# Fitting a minibinder to a PolyVal metallopeptidase domain

This site on a PolyVal metallopeptidase superfamily domain mixes aromatic and aliphatic side chains with charged groups and exposed backbone. A binder has to cover the greasy surface while compensating any polar group that it takes away from water.

Target sequence: MKIPESVRIAGSEYEVIHEDTLLKNDRLCYGTIDFNGNTIHLSKTDACGDATRKITLLHEILHGICLHYGIELADKEEDVVERMAFGLYQVLSDNEERFFK

Starting minibinder, 92 residues: SPFDEEEFMRKAREIIEEVLKDEDEDVKKEVVGDLMFFVDMLVRYPDDDKLELLDLIFEVLGSGDYSKEIKEKMKEIHKKIRELLKEVLAQQ

Co-folded model of the target and the binder:
Amino acid sequence: MKIPESVRIAGSEYEVIHEDTLLKNDRLCYGTIDFNGNTIHLSKTDACGDATRKITLLHEILHGICLHYGIELADKEEDVVERMAFGLYQVLSDNEERFFK
Amino acid sequence: SPFDEEEFMRKAREIIEEVLKDEDEDVKKEVVGDLMFFVDMLVRYPDDDKLELLDLIFEVLGSGDYSKEIKEKMKEIHKKIRELLKEVLAQQ
Repeated sequence: MKIPESVRIAGSEYEVIHEDTLLKNDRLCYGTIDFNGNTIHLSKTDACGDATRKITLLHEILHGICLHYGIELADKEEDVVERMAFGLYQVLSDNEERFFK
Repeated sequence: SPFDEEEFMRKAREIIEEVLKDEDEDVKKEVVGDLMFFVDMLVRYPDDDKLELLDLIFEVLGSGDYSKEIKEKMKEIHKKIRELLKEVLAQQ
């Protein structure tokens, strides 16, 4: 799987923007999604490996899916999205030739 | 007492960096970054779920695009962090 310059989620196009440092509440923030500006921001600090960046992108895409498809998880959204991003990363990584041949 | 996230993360980083100490610096930075991303997530999960999540994390990393050498070192890191986590959880 490759990280694209933009990704379409439902009918909306999201630009993928790489930031030198993202901070939130004095902790490193690995990614954000902005529904007003249609952007996904990924941290490119030295502490980000390839797996981290890809899983973070999937995490933000899943938040986008929740919004655009009316999936209301309330307080559980972050936990569900984290676990789903792990599983999706593993499926795409293990089956890369099947999906992207 | 509550799970000491800062101390666990510090000790986990020490384990990771020691196991990876002889690796190329660029490879080491990438692998440490990936592992600490997961450790940071792990410490925020409920204590009763931490061991299961730790094992899931290393299963997922086994599917990552890492060299065979790094994957073998990840097995050692997994074992050592698992022992650390069990010790910290038992102190509560």

All structures and binding outcomes here are computed predictions, not measurements. Each mutant is made from the running best, initially the starting design, and compared with it. Replacements are always in the binder, and target residues are identified as such.

## Helix 2 and the target backbone

The first mutant carries E30N. In binder helix 2, E30 rests against target G49 and hydrogen bonds to the backbone of target D50. In the E30N variant, predicted binding is far stronger, and it becomes the running best. N30 keeps the hydrogen bond but leaves target G49. A neutral amide probably suits the neighborhood of an aspartate better than another negative charge does.

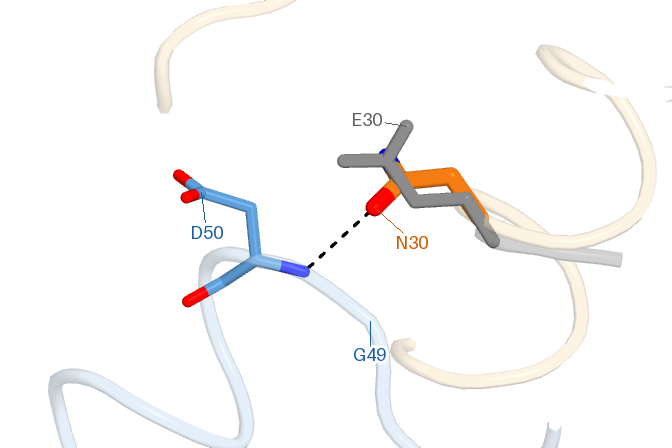
E30N beside target G49 and D50, with the old side chain gray, the new one orange and target residues blue. The close-ups each come from a single predicted structure, whose polar contacts are dashed; the text follows the consensus of the predictions, so the two can differ.

## The target helix around F86

M41L and S63T come together. M41, in helix 2, lies against target E82 and F86, while S63, in helix 3, touches target Q90 and hydrogen bonds to target D94. What the pair does to predicted binding is weaken it greatly, so neither is kept. The mutant cannot be placed reliably on the target, leaving the cause open.

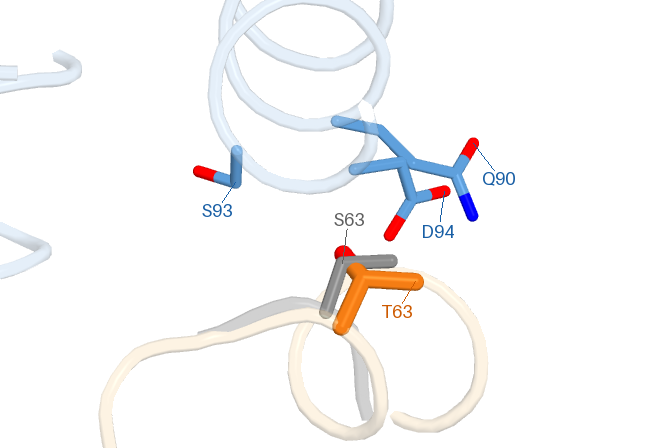
S63T laid onto the earlier design's pose, with target Q90, S93 and D94.

V60P and S63K alter helix 3, where V60 touches target Y89 and S63 meets target Q90 and D94. Carrying both, the binder is expected to bind far more weakly, and they are dropped. No dependable binding arrangement emerges. Proline may disrupt the helix, but its effect cannot be separated from the lysine's.

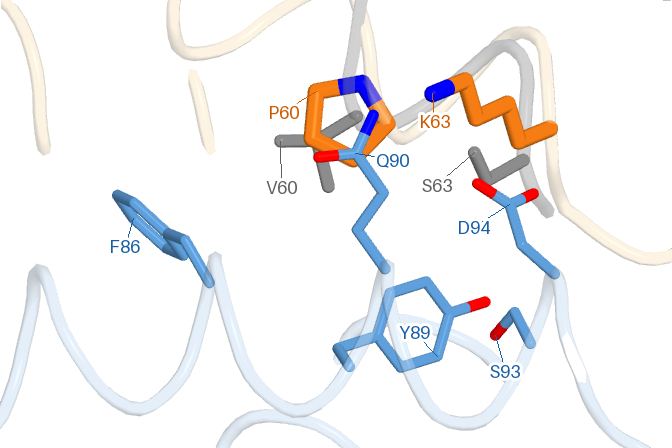
V60P and S63K laid onto the earlier design's pose, with target F86, Y89, Q90, S93 and D94.

M41S replaces the methionine against target E82 and F86, and P46G replaces a loop proline with no lasting target contact. The computed verdict is much improved binding, and both are carried forward. S41 touches the same residues and adds a hydrogen bond to target E82, while G46 grazes target R83. Binder Y45 trades a hydrogen bond to target D79 for packing against target E78, D79 and E82. The new hydroxyl, a more flexible loop, or both could be responsible.

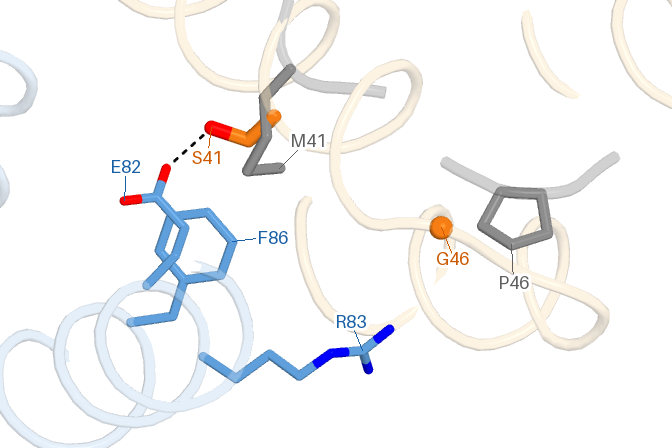
M41S and P46G with target E82, R83 and F86.

V60A shortens a valine that now sits against target F86 and Y89. Should it be made here, recognition is predicted to deteriorate, so valine stays. A60 only brushes target F86, Y89 and Q90, and the backbone of binder E59 loses its hydrogen bond to target Q90. Looser packing in this particular background may be the cost.

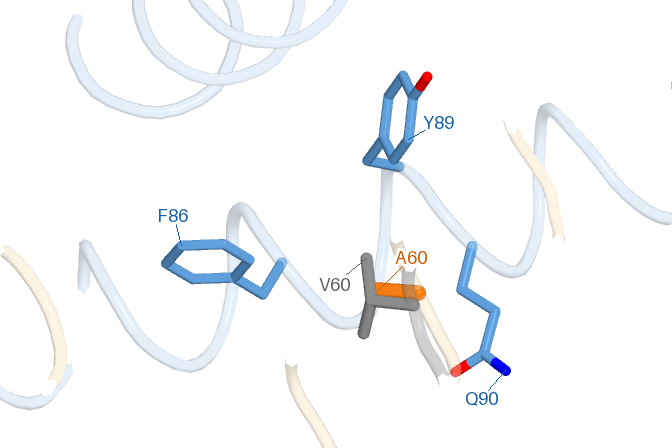
V60A with target F86, Y89 and Q90.

F38L and D40W both lie in helix 2, where F38 contacts target I55 and F86 and D40 scarcely reaches target Y30. Adding them is expected to weaken binding, and neither is kept. L38 retains only target F86, W40 leans on target Y30, and binder S41 loses its packing with target E82. Either new side chain might shift how the helix sits.

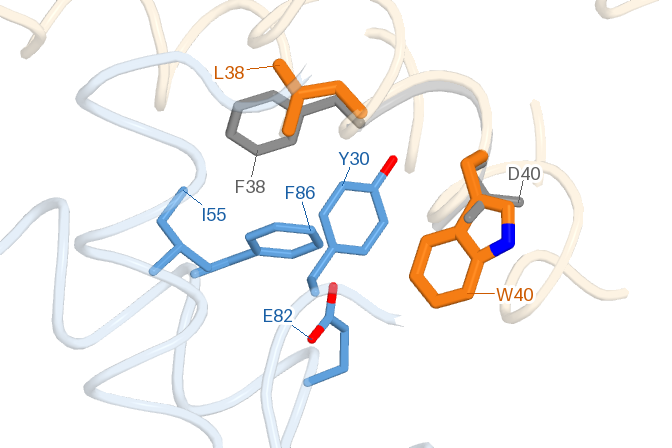
F38L and D40W with target Y30, I55, E82 and F86.

## Along the face of helix 2

K29R replaces a lysine that forms a salt bridge with target D46. In this variant, modelled binding is about as strong as in the running best, which keeps its lysine. R29 touches target D46 without the bridge, suggesting that this ion pair contributes little.

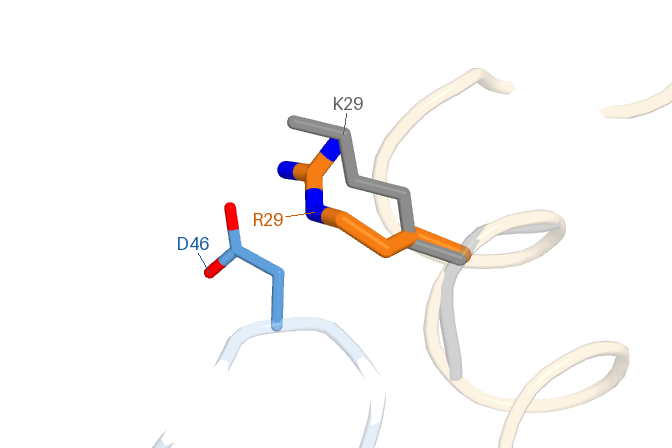
K29R with target D46.

F38G removes the ring that lies against target I55 and F86. Its predicted effect is to strengthen binding, and it joins the running best. G38 hardly reaches target F86, but binder D34 gains a hydrogen bond to the backbone of target G49, and binder D40 gains one to target Y30. Contacts around target Q90 also rearrange. Removing bulk may let the helix settle better, so a side chain that touches the target is not necessarily helping.

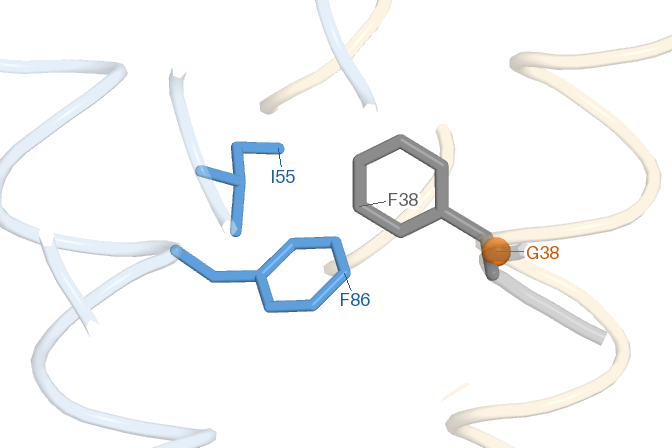
F38G with target I55 and F86.

F37V is paired with D65P. F37 nestles among target Y30, T52, I55 and F86, whereas loop residue D65 only skims target Y89. With these replacements, the design is predicted to be a far weaker binder and is set aside. V37 reaches target Y30, C48 and T52 but loses target I55 and F86. P65 still skims target Y89, and binder S63 loses its bond to target D94. Lost hydrophobic coverage is a plausible cause, though the proline may contribute.

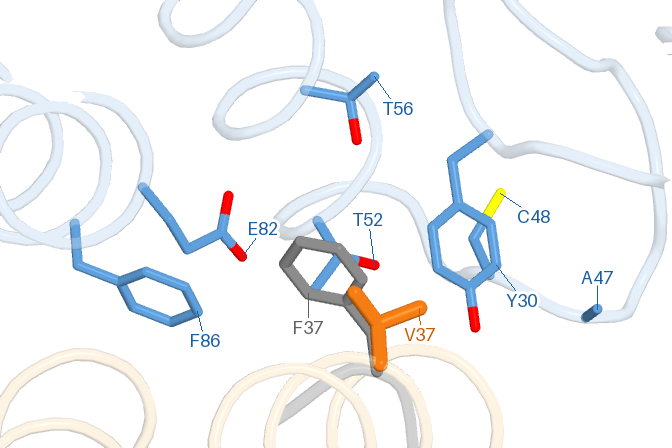
F37V with target Y30, A47, C48, T52, T56, E82 and F86.

## Polar contacts and their neighbors

R44L and S63R change a helix 2 arginine with no persistent target contact and the serine bonded to target D94. The predicted verdict is much worsened binding, and the running best stands. L44 also lacks a steady partner, R63 forms a salt bridge with target D94, and binder K29 loses its bridge to target D46. These contacts do not readily explain so large a decline.

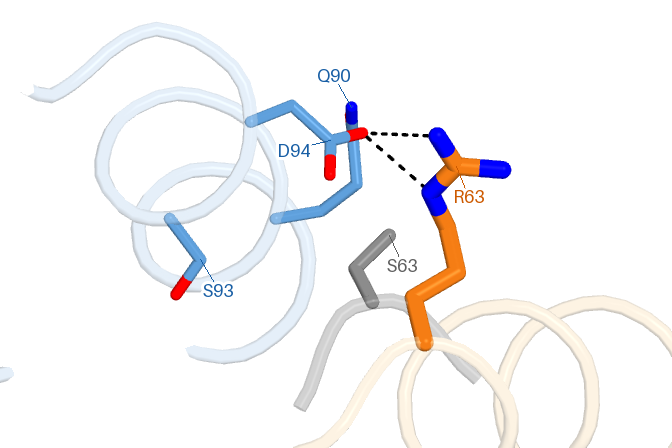
S63R with target Q90, S93 and D94.

D34Y comes with E59R. In helix 2, D34 hydrogen bonds to the backbone of target G49, D50, A51 and T52, and to that threonine's side chain. E59, in helix 3, lightly touches target Q90. Should both be made, recognition is expected to deteriorate sharply, so they are left out. Y34 merely rests on target A51, R59 remains marginal, and binder N30, Y45 and S63 lose hydrogen bonds. The aspartate probably caps the start of a target helix, where free backbone NH groups welcome a carboxylate.

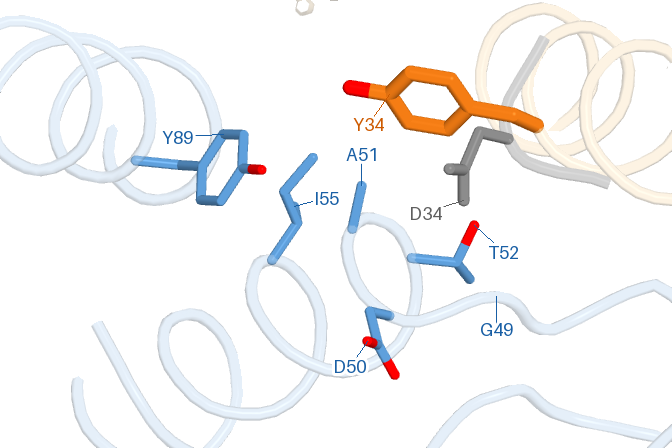
D34Y with target G49, D50, A51, T52, I55 and Y89.

D34K alone reverses the charge facing target G49 through T52. Adding it is predicted to make binding far weaker, and aspartate stays. The complex has no trustworthy arrangement to inspect, but this mutant isolates position 34 and supports the capping interpretation, since a charged lysine side chain cannot accept those hydrogen bonds.

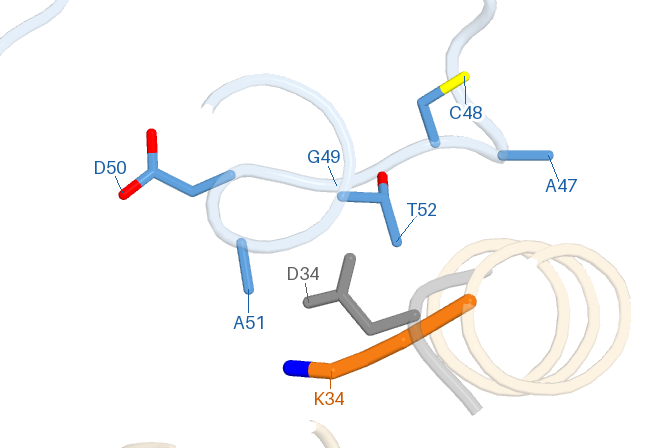
D34K with target A47, C48, G49, D50, A51 and T52.

D34A and F37Y alter that same aspartate and the ring among target Y30, T52, I55 and F86. In this variant, the computed association is far weaker, and neither is retained. Y37 preserves the ring's contacts and adds a hydrogen bond to target E82, but A34 only brushes target A47 and T52. Losing the cap is the likelier cause, although the pairing prevents a firm assignment.

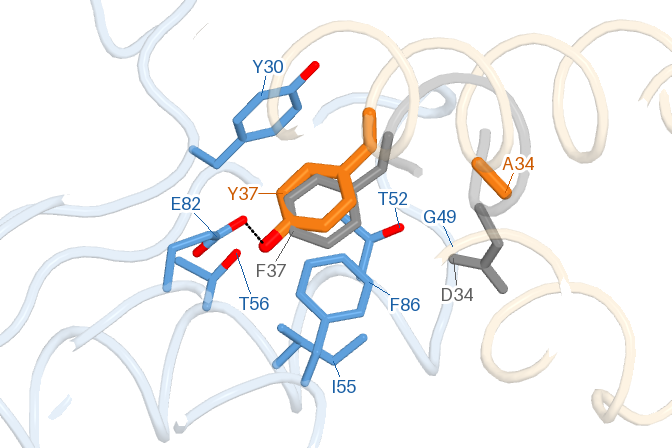
D34A and F37Y with target Y30, G49, T52, I55, T56, E82 and F86.

## The aromatic patch and its rim

D65L replaces the loop aspartate that skims target Y89. What it does to modelled binding is leave it about as is, so the running best is unchanged. L65 makes only glancing contact with target D50 and Y89, probably too little to matter.

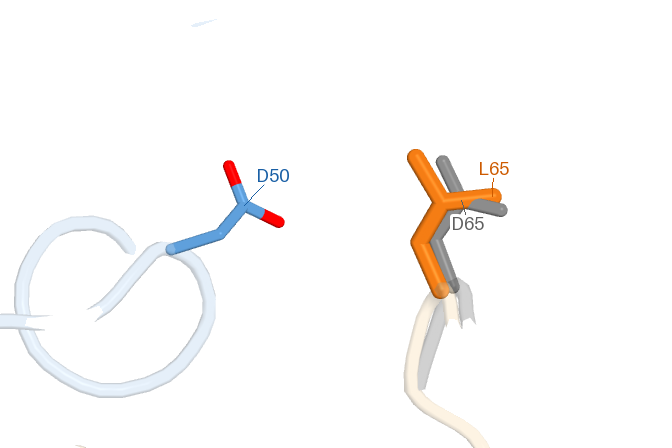
D65L with target D50.

K29L and F37D replace the lysine bridging to target D46 and the ring contacting target Y30, T52, I55 and F86. Carrying them, the binder is predicted to be far weaker, and both are dropped. L29 still touches target D46. D37 loses target I55 and F86 and sits near the like charge of target E82. Because K29R gives up the bridge with little effect, repulsion and lost packing at position 37 seem the better explanation.

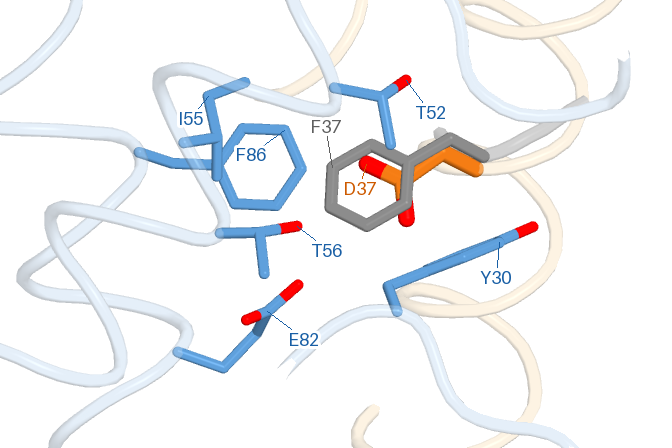
F37D with target Y30, T52, I55, T56, E82 and F86.

V60I enlarges the valine now touching target F86, Y89 and Q90. The computed verdict is worsened binding, so it is not adopted. I60 retains target F86 and Q90, while binder S41 and L53 lose packing against target E82 and R83, respectively. The extra bulk may nudge the helices out of place.

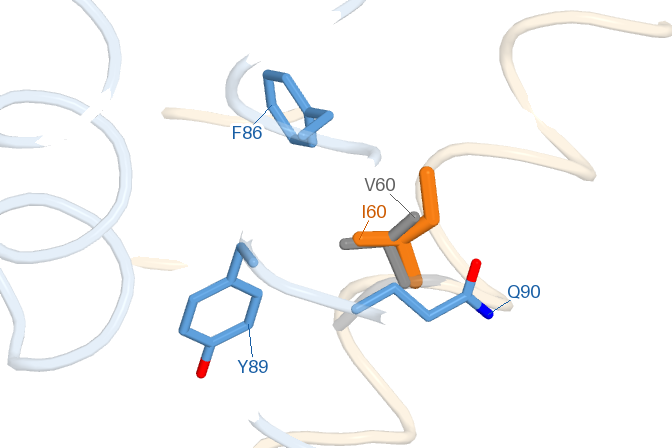
V60I with target F86, Y89 and Q90.

D47G and V60A change a loop aspartate with no stable target contact and the valine against target F86, Y89 and Q90. Should both be made, recognition is predicted to improve, and this mutant becomes the running best. G47 grazes target R83, A60 sits against target F86 and Q90, and binder L61 gains contact with target F86. V60A alone is unfavorable in the earlier background, so the difference may come from D47G, from the intervening F38G, or from both.

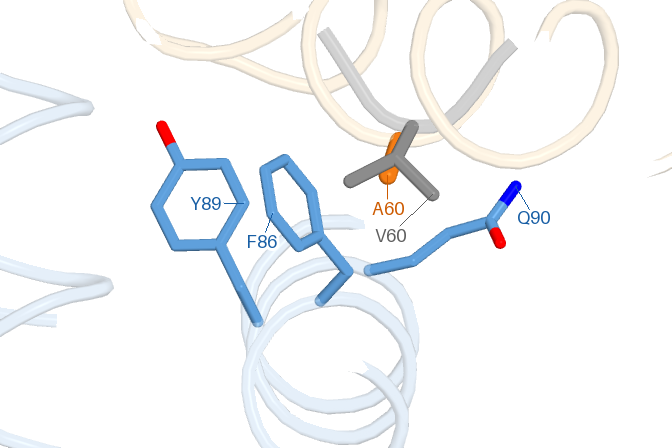
V60A with target F86, Y89 and Q90.

## The interface as a whole

The overall best design carries E30N, F38G, M41S, P46G, D47G and V60A. Its interface is confidently modelled, and its predicted binding is far better than the starting design's.

Final sequence: SPFDEEEFMRKAREIIEEVLKDEDEDVKKNVVGDLMFGVDSLVRYGGDDKLELLDLIFEALGSGDYSKEIKEKMKEIHKKIRELLKEVLAQQ

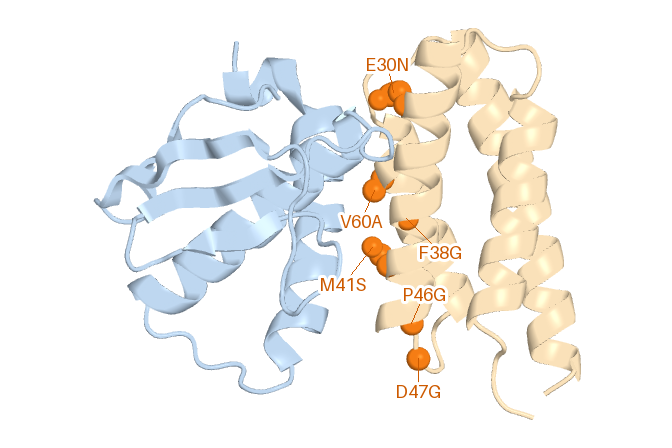
The final complex, with the target pale blue, the binder pale orange and side chains that differ from the start as orange spheres.

The predictions favor aspartate at binder position 34, facing the backbone of target G49 through T52, with a neutral asparagine nearby at binder position 30. They also favor binder F37 against target I55 and F86, although that evidence comes only from paired replacements. Binder I57, A60 and L61 complete the nonpolar cover of target F86. Around it, the favored design offers small hydroxyls, S41 and S63, to target E82 and D94, lays Y45 along target E78, D79 and E82, and meets target R83 with D49 and L53.

Elsewhere in the binder, the predictions favor glycine at 38 and, alongside their partner replacements, at loop positions 46 and 47. They argue against giving up the carboxylate at 34, placing a small or acidic residue at 37, or adding bulk at 60, where the choice between valine and alanine appears to depend on the surrounding sequence.